Mutations in a minibinder against a DUF3305 domain-containing protein

The target is a DUF3305 domain-containing protein from Rhizobiaceae.

Target sequence: MPKLFCRLGIVTVSRKPVTRWGKRGFAPHSVLPDVPATPAGERLSPPGDVELYYAGDFQLMLYSGEAAHYRDNLFAKPTLWVAMRPDDPKGVVMLTADPYEGEARAGDEALVVAALPMPPSVALWVEGFMSLHYKEEVFVKRKRKRADPDALTRGGKRVLDKDEFLP

Starting binder sequence: MSSEELAERLRREFRRRLEEARDRGPAAGIIARLVYFEIEERVIRSPLFTPEEAEAFREFLEENVREFEEERRR

The two are predicted to dock like this:
């Protein structure tokens, strides 16, 4: 099964804790296509209540067996799920276009999972992947036609003496 | 507010944020792409832009970010 890859930069965010004694945690903030080579860990904003960090670039992988999940994603609102460890600005452990994988990871209490807007260029790329694999699914499906009349007249021989051959 | 007024505001904001990013060393390129994405998202979400206007705006953003990136590689 062919895999397709897209490299994306991930930005993470740290916000001032709700309590004075709390520790700042990190969460996914955004996903960026077409990023230049940049060291992970760079702070992207001034110090303050909200601080942005570069987590590095990551591969978004698509699998033909999950094409229906990507279709569900694009039909609703194109979204990417990112999971990370909250104690490390670079601690990204998942990047996926599969909403069911993303929601499954949200149950892991050790991680922070965010549903982030999918960049339009990535959405087009995912759509292209689905178009290829949707056609493959249709091609693989059995092309038996006119089985309906045969099913209704199973005992008869008039129309059913003719078998349809696949072209 | 007209689509042209919104477009002009977004162009000014985009250019300003790119200028602010120029002195950020290794982070400048990522900051430029972050600004691109944030502005692009606002264009896509706006009911004021036709699809054609949104695409033209995307081309503006891409041209300016690529120019920014070229200037940094010198």
């Amino acid at each position: 099964m062919p895999k397709l890859f897209c490299r994306l930069g991930i930005v993470t965010v740290s916000r001032k804790p709700v309590t004075r004694w709390g520790k700042r945690g990190f969460a996914p903030h955004s996903v960026l296509p077409d990023v230049p080579a940049t060291p992970a860990g760079e702070r992207l904003s001034p110090p303050g209540d909200v601080e942005l960090y570069y987590a590095g670039d990551f591969q978004l992988m698509l699998y033909s067996g999950e094409a229906a999940h990507y279709r569900d994603n694009l039909f609703a609102k194109p979204t990417l799920w990112v999971a990370m460890r909250p104690d490390d600005p670079k601690g990204v452990v998942m990047l996926t276009a599969d909403p069911y994988e993303g929601e499954a990871r949200a149950g892991d209490e050790a991680l922070v999972v965010a549903a982030l807007p999918m960049p339009p260029s990535v959405a087009l790329w995912v759509e292209g992947f689905m178009s290829l694999h949707y056609k493959e699914e249709v091609f693989v499906k059995r092309k038996r036609k006119r089985a309906d009349p045969d099913a209704l007249t199973r005992g008869g021989k008039r129309v059913l003496d003719k078998d349809e051959f696949l072209p | 507010m007209s689509s042209e007024e919104l477009a002009e505001r977004l162009r000014r904001e985009f250019r300003r944020r790119l200028e602010e990013a120029r002195d950020r060393g290794p982070a400048a390129g990522i900051i430029a792409r972050l600004v691109y994405f944030e502005i692009e998202e606002r264009v896509i979400r706006s009911p004021l832009f036709t699809p054609e206007e949104a695409e033209a705006f995307r081309e503006f953003l891409e041209e300016n970010v690529r120019e920014f990136e070229e200037e940094r590689r010198r």

All structures and binding outcomes here are model predictions, not laboratory measurements.

Round 1. In the binder's second helix, G29 grazes target P36, while R33 rests against target D34 and hydrogen-bonds to its backbone. Is G29I/R33F likely to strengthen binding? Result: No, it probably weakens it, so the starting design remains the baseline, the best design so far. Both new side chains lie against target P36, and F33 also meets target V35. However, the hydrogen bond is gone and binder I30 loses P36, which may outweigh the added nonpolar contact.

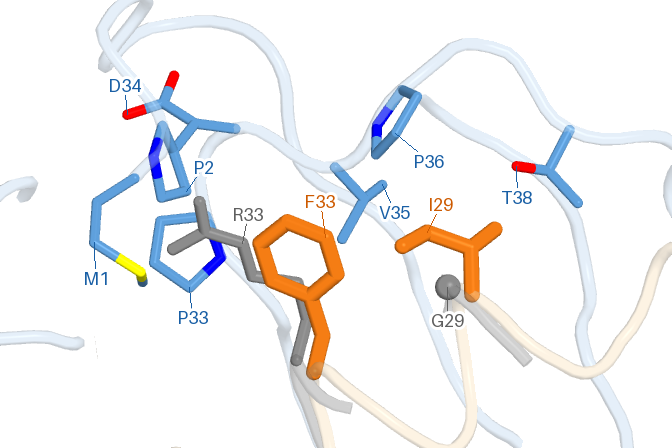
G29I/R33F near target D34, V35 and P36, with old side chains in gray, new ones in orange and target residues in blue. Throughout, dashed lines are the polar contacts of just the one model drawn; the text goes by what most predictions agree on, which may be fewer bonds.

Round 2. R24, in the binder's first helix, hydrogen-bonds to the backbone of target R43 and L44, and P26, in the following loop, sits against target E42. Is R24M/P26R an improvement over the baseline for binding the target? Result: Yes, a predicted improvement, and it becomes the baseline. M24 only skims target R43, L44 and S45, but R26 lies along target P39 and E42 and forms a salt bridge with E42. That charge pair is a plausible source of the gain, though neither mutation is tested alone.

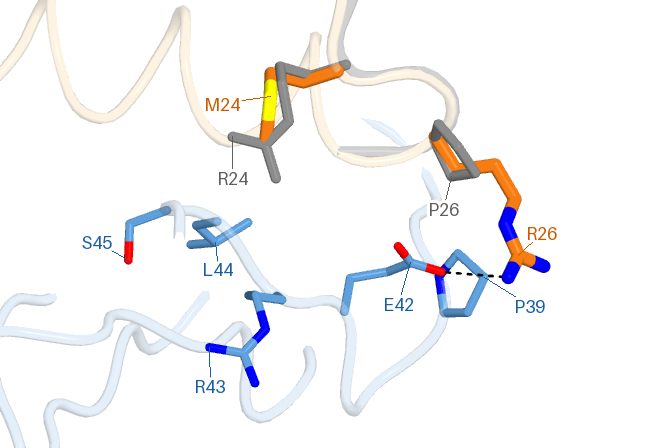
R24M/P26R beside target P39, E42, R43, L44 and S45.

Round 3. Binder R26 pairs with target E42, and L34, in the second helix, leans on target L32. Does the R26F/L34I variant still hold onto the target as well as before? Result: No, it is predicted to hold on far less well. I34 keeps L32 and adds target V11. F26 still touches E42 but gives up target P39 and, having no charge, the salt bridge, which may explain much of the drop.

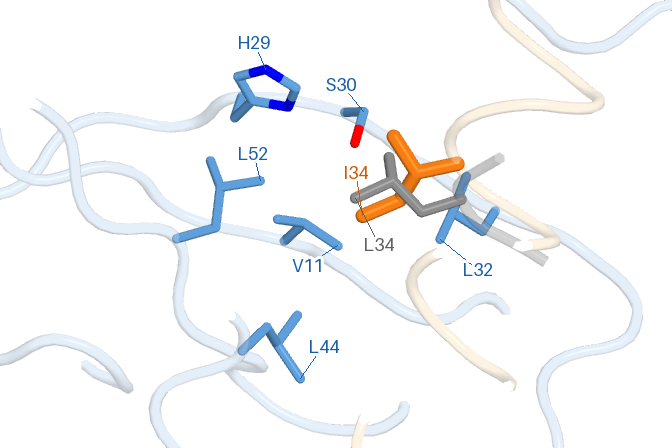
L34I among target V11, H29, S30 and L32.

Round 4. In the binder's second helix, I30 nestles among target V35, P36, T38, L44 and Y54, and I31 also meets L44. Briefly: I30W/I31Y and binding? Result: It greatly impairs predicted binding. The variant cannot be placed reliably on the target. Two large aromatic rings may be more than this closely fitted, mostly nonpolar patch can hold.

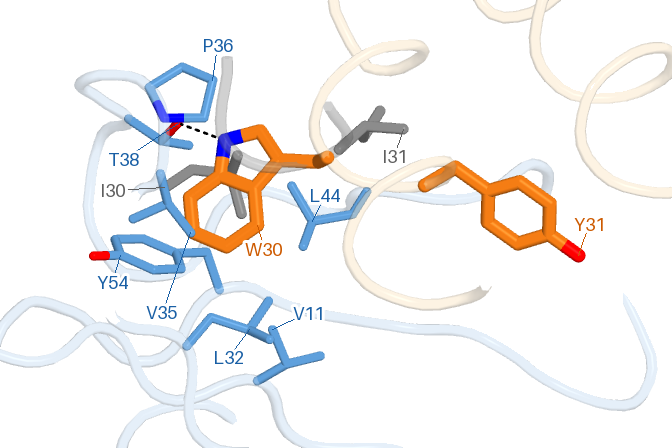
I30W/I31Y near target V35, P36, T38, L44 and Y54.

Round 5. E40 and I44, a turn apart in the binder's second helix, both rest on target P120. Rank E40D/I44L against the baseline: which binds the target more strongly? Result: The baseline, by a wide predicted margin. Both replacements only brush P120. Aspartate is shorter than glutamate and leucine branches differently from isoleucine, so even these conservative swaps may spoil the fit around the proline ring.

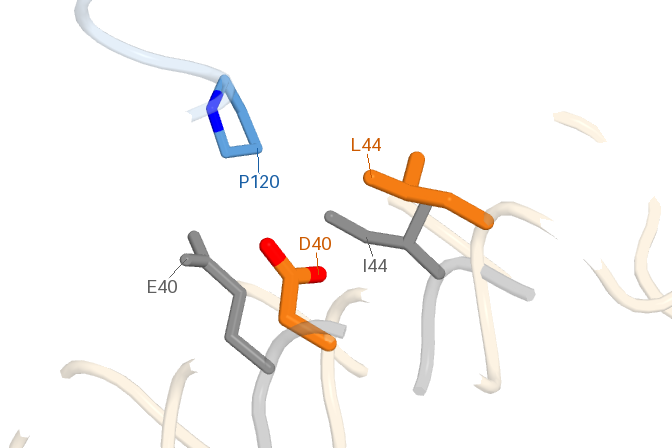
E40D/I44L next to target P120.

Round 6. Early in the binder's second helix, A27 lightly touches target E42, R43 and L44, and G29 grazes target P36. Is A27L/G29R likely to strengthen binding? Result: No, it probably weakens it. L27 settles against E42 and L44, R29 against P36, and binder R58 reaches target P120. Yet binder R26 no longer lies snugly against E42 and binder I30 loses L44, suggesting that the added bulk displaces useful neighbors.

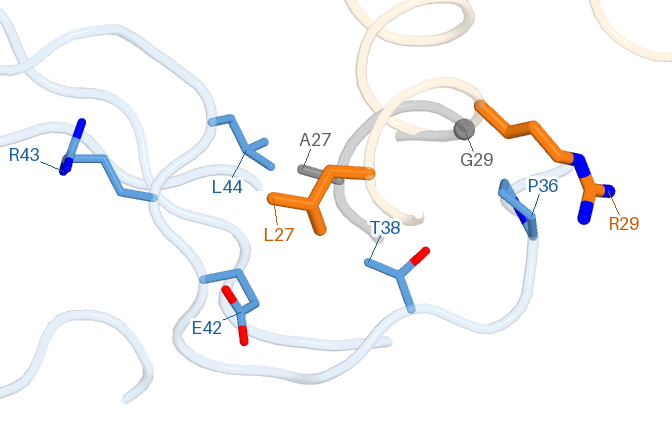
A27L/G29R near target P36, E42, R43 and L44.

Round 7. Binder R26 contacts target P39 and forms the salt bridge with target E42, while G29 sits at the edge of target P36. Is R26P/G29L an improvement over the baseline for binding the target? Result: No, it is predicted to be a large step backward. The restored proline touches E42 but cannot pair with its charge. L29 gains P36 as binder I30 loses it, so the leucine seems merely to trade one contact for another.

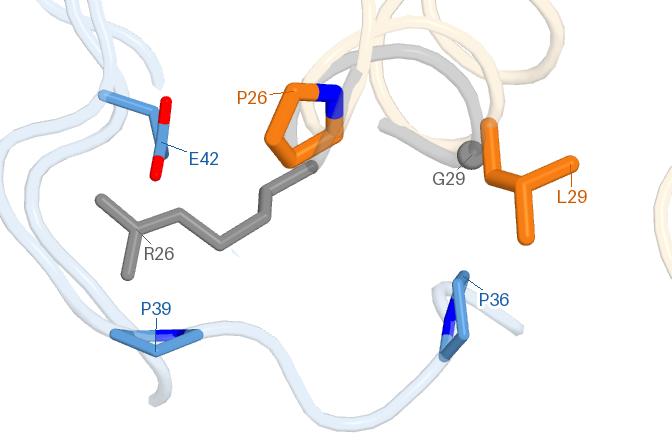
R26P/G29L beside target P36, P39 and E42.

Round 8. Binder E40 and I44 both lie against target P120. Does the E40D/I44F variant still hold onto the target as well as before? Result: No, it is expected to hold on less well. Neither new residue keeps a consistent contact with the target. Aromatic rings often stack well on proline, but F44 does not do so here, and losing P120 at both positions is the likely cost.

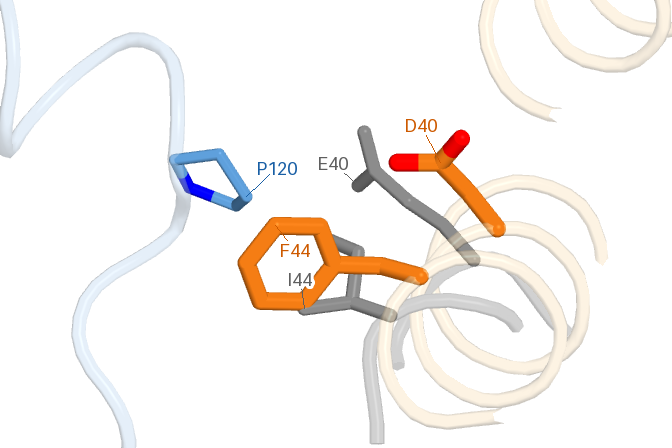
E40D/I44F near target P120.

Round 9. Binder R26 is paired with target E42, and R33 lies against target D34 and V35, hydrogen-bonding to the D34 backbone. Briefly: R26T/R33H and binding? Result: It impairs predicted binding. T26 hydrogen-bonds to E42, H33 keeps the backbone bond and V35, and binder F37 gains target P117. A neutral hydrogen bond may be a poor substitute for the salt bridge, and binder I30 also loses target P36.

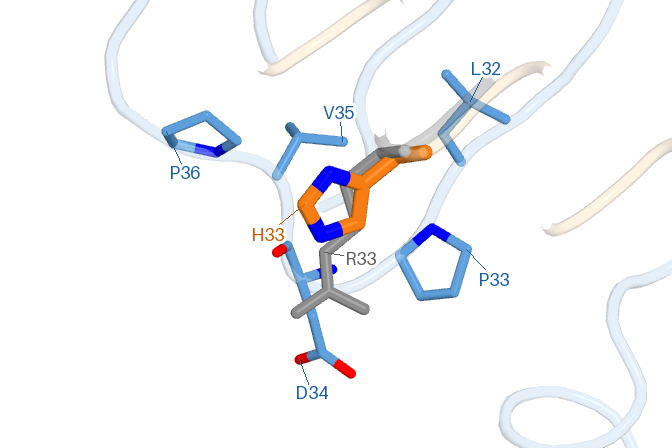
R33H alongside target L32, P33, D34, V35 and P36.

Round 10. Binder R33 contacts target D34 and V35, while E41, farther along the same helix, just reaches target P117. Rank R33F/E41Y against the baseline: which binds the target more strongly? Result: The baseline is predicted to bind far more strongly. No dependable binding position emerges for the variant. Phenylalanine cannot supply the arginine's hydrogen bond to D34, but the tyrosine's share of the loss is unknown.

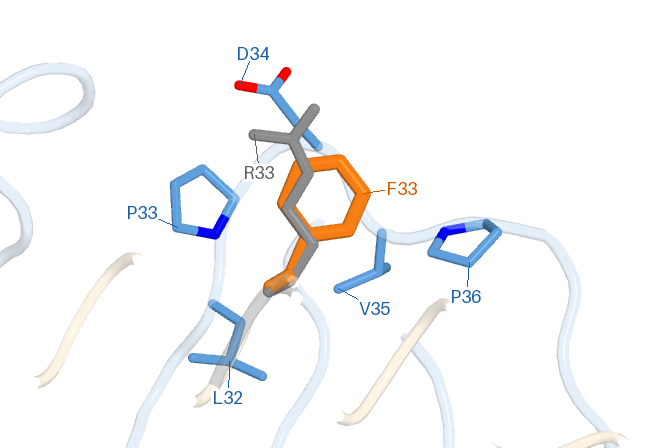
R33F, overlaid on the baseline's pose, near target D34, V35 and P36.

Round 11. In the binder's second helix, F37 lies across target S30, L32 and P119, and E38 skims target H29. Is F37Y/E38K likely to strengthen binding? Result: No, it probably weakens it. Y37 keeps L32 and hydrogen-bonds to the backbone of target P33, but leaves S30 and P119. K38 only grazes target L166 and P167. The added hydroxyl may draw the ring away from a better seat.

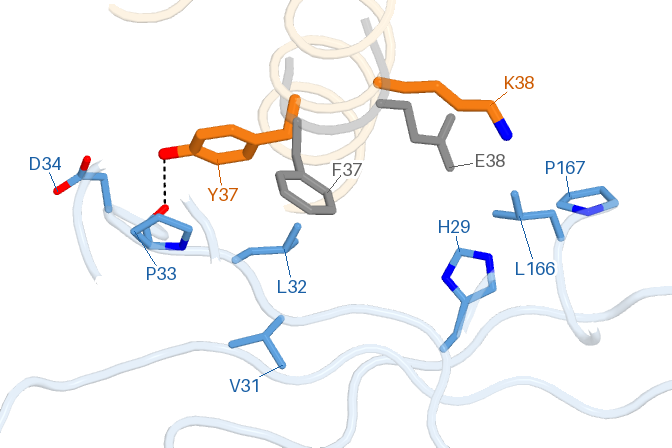
F37Y/E38K with target H29, L32, P33, L166 and P167.

Round 12. Binder I30 sits among target V35, P36, T38, L44 and Y54, and E41 makes only glancing contact with target P117. Is I30M/E41M an improvement over the baseline for binding the target? Result: Yes, a predicted improvement, and it becomes the baseline. M30 keeps all those partners except P36, and M41 rests on target P120. Binder A27 also gains target E42, and binder F37 gains P117. Flexible, nonpolar methionine plausibly suits both the patch around position 30 and the proline surface, though the two mutations' effects cannot be separated.

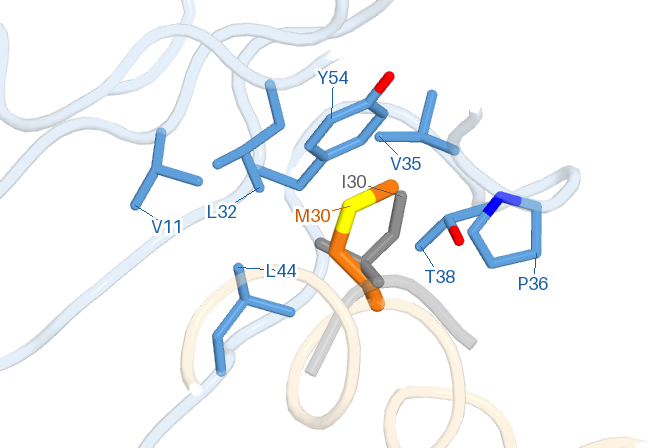
I30M among target V35, P36, T38, L44 and Y54.

Round 13. Binder R33 now only brushes target L32, D34 and P36, and R58, in the third helix, grazes target P120. Does the R33E/R58Y variant still hold onto the target as well as before? Result: No, it is predicted to hold on far less well. Its placement on the target is uncertain. The light original contacts do not explain so large a loss, although a glutamate near the acidic D34 could be repelled.

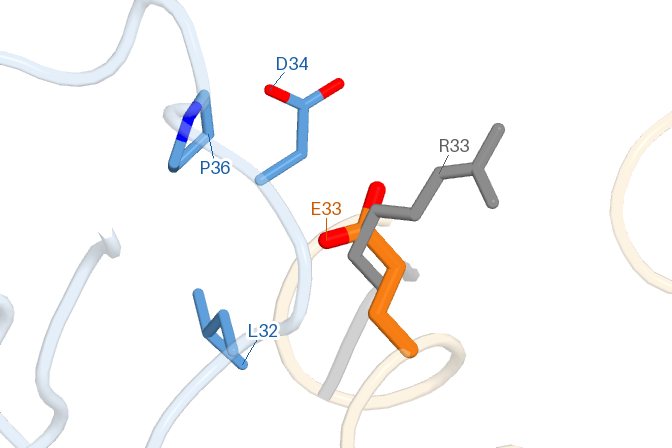
R33E near target L32, D34 and P36.

Round 14. Binder R26 contacts target P39 and pairs with target E42, while I31 leans on target L44. Briefly: R26M/I31S and binding? Result: It severely impairs predicted binding. No reliable pose is found. Methionine lacks the charge for a salt bridge and serine is too small and polar to cover a leucine well, so two neighboring supports may fail together.

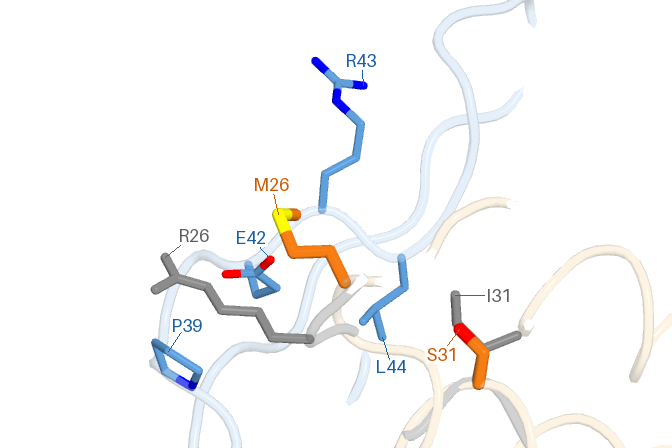
R26M/I31S, overlaid on the baseline's pose, near target P39, E42 and L44.

Round 15. Binder R33 lightly touches target L32, D34 and P36, and E69, in the third helix, has no lasting target contact. Rank R33Q/E69R against the baseline: which binds the target more strongly? Result: The baseline, by a large predicted margin. The variant has no well-defined position on the target. The contacts offer little explanation; R33's positive charge near D34 may matter, but an indirect effect of E69R cannot be excluded.

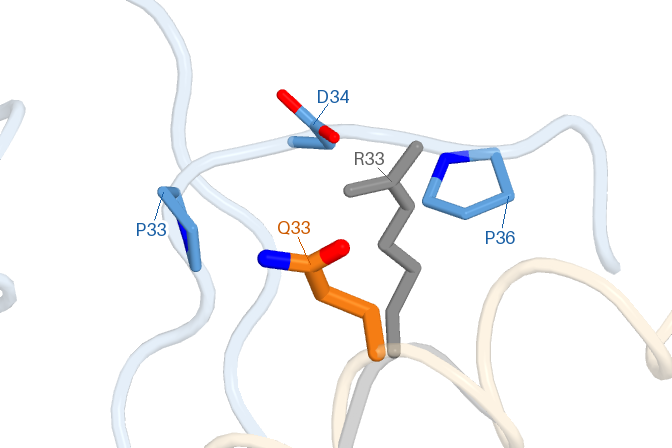
R33Q beside target P33, D34 and P36.

Round 16. Binder R26 and A27 both lie against target E42, with R26 supplying the salt bridge. Is R26P/A27L likely to strengthen binding? Result: No, it probably weakens it. L27 touches target E42 and L44, but P26 has no stable target contact and binder M24 loses target S45. The leucine apparently cannot make up for a looser hold by the loop.

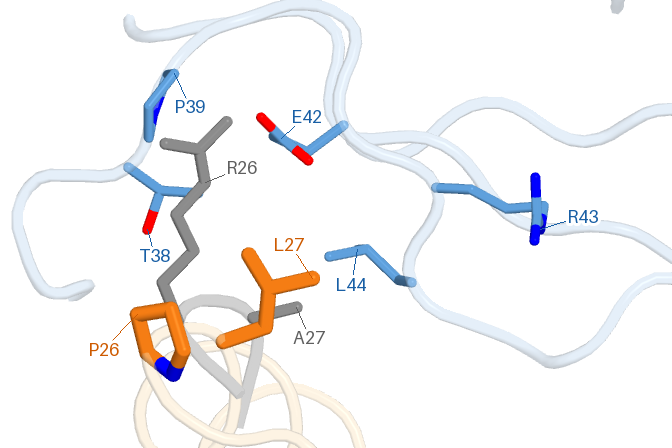
R26P/A27L near target P39, E42, R43 and L44.

Round 17. Binder R33 skims target L32, D34 and P36, while F37 spans target S30, L32, P117 and P119. Is R33T/F37Y an improvement over the baseline for binding the target? Result: No, it is a large predicted step backward. Both new residues contact L32. As in round 11, Y37 shifts to target P33, here abandoning S30, P117 and P119, and binder E40 loses target P120. A weakened grip on this run of prolines is a likely contributor.

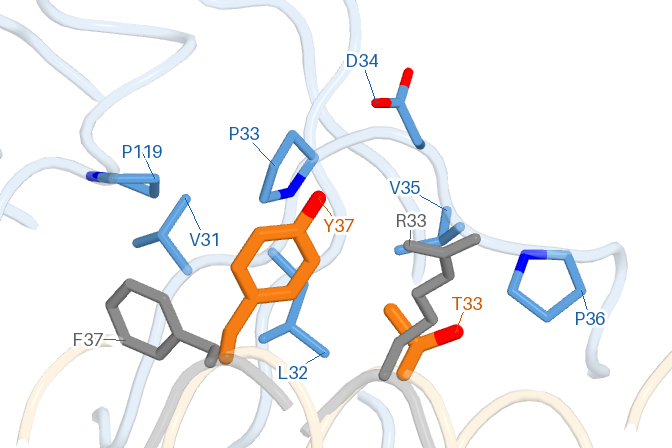
R33T/F37Y with target L32, P33, D34 and P119.

Round 18. Binder M24 rests on target S45, and G29 just reaches target P36. Does the M24V/G29I variant still hold onto the target as well as before? Result: No, it is expected to hold on less well. The shorter V24 loses S45 and only brushes target L44, while I29 meets P36. Nearby contacts reshuffle: binder A27 trades target E42 for L44, and binder F37 loses target S30. Lost reach at 24 or added bulk at 29 could be responsible.

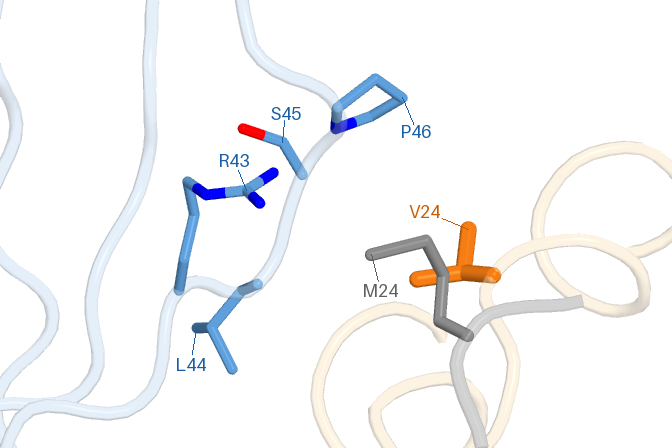
M24V beside target R43, L44, S45 and P46.

The best design overall is the round 12 baseline, which carries R24M/P26R/I30M/E41M. It is predicted to bind far better than the starting design, with a confidently modelled interface.

Final binder sequence: MSSEELAERLRREFRRRLEEARDMGRAAGMIARLVYFEIEMRVIRSPLFTPEEAEAFREFLEENVREFEEERRR

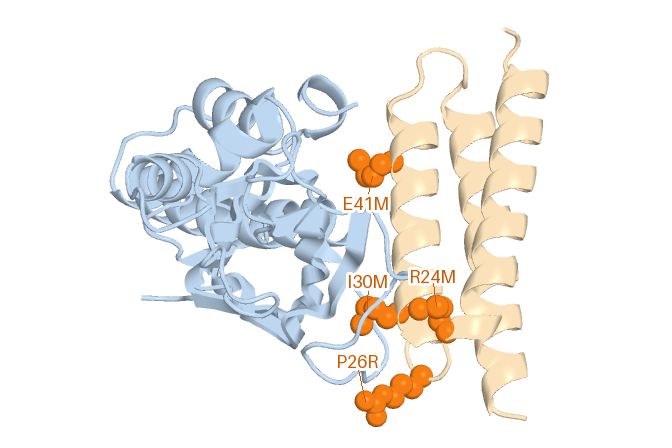
The final complex, with the target in pale blue, the binder in pale orange and the side chains that differ from the start as orange spheres.

The predictions favor a binder that lays a largely nonpolar face of its second helix along this target, with a charge pair at one end. Binder R26 supplies that pair with target E42, beside M24 on target S45. In the middle, medium-sized nonpolar side chains suit the surface: binder M30 against target V35, T38, L44 and Y54, I31 against target L44, and L34 against target L32. Farther along, binder F37 bridges target S30, L32, P117 and P119, while binder E40, M41 and I44 gather around target P120.

The predictions also favor keeping binder A27 and G29 small and retaining R33, even though its final contacts are light. They disfavor losing the positive charge at binder position 26, large aromatics at 30 and 31, serine at 31, tyrosine at 37, and swaps at 40 and 44 that pull away from P120. Because every round changes two residues, these preferences are inferences from pairs, best supported where a pattern recurs, as at 26, 29 and 33.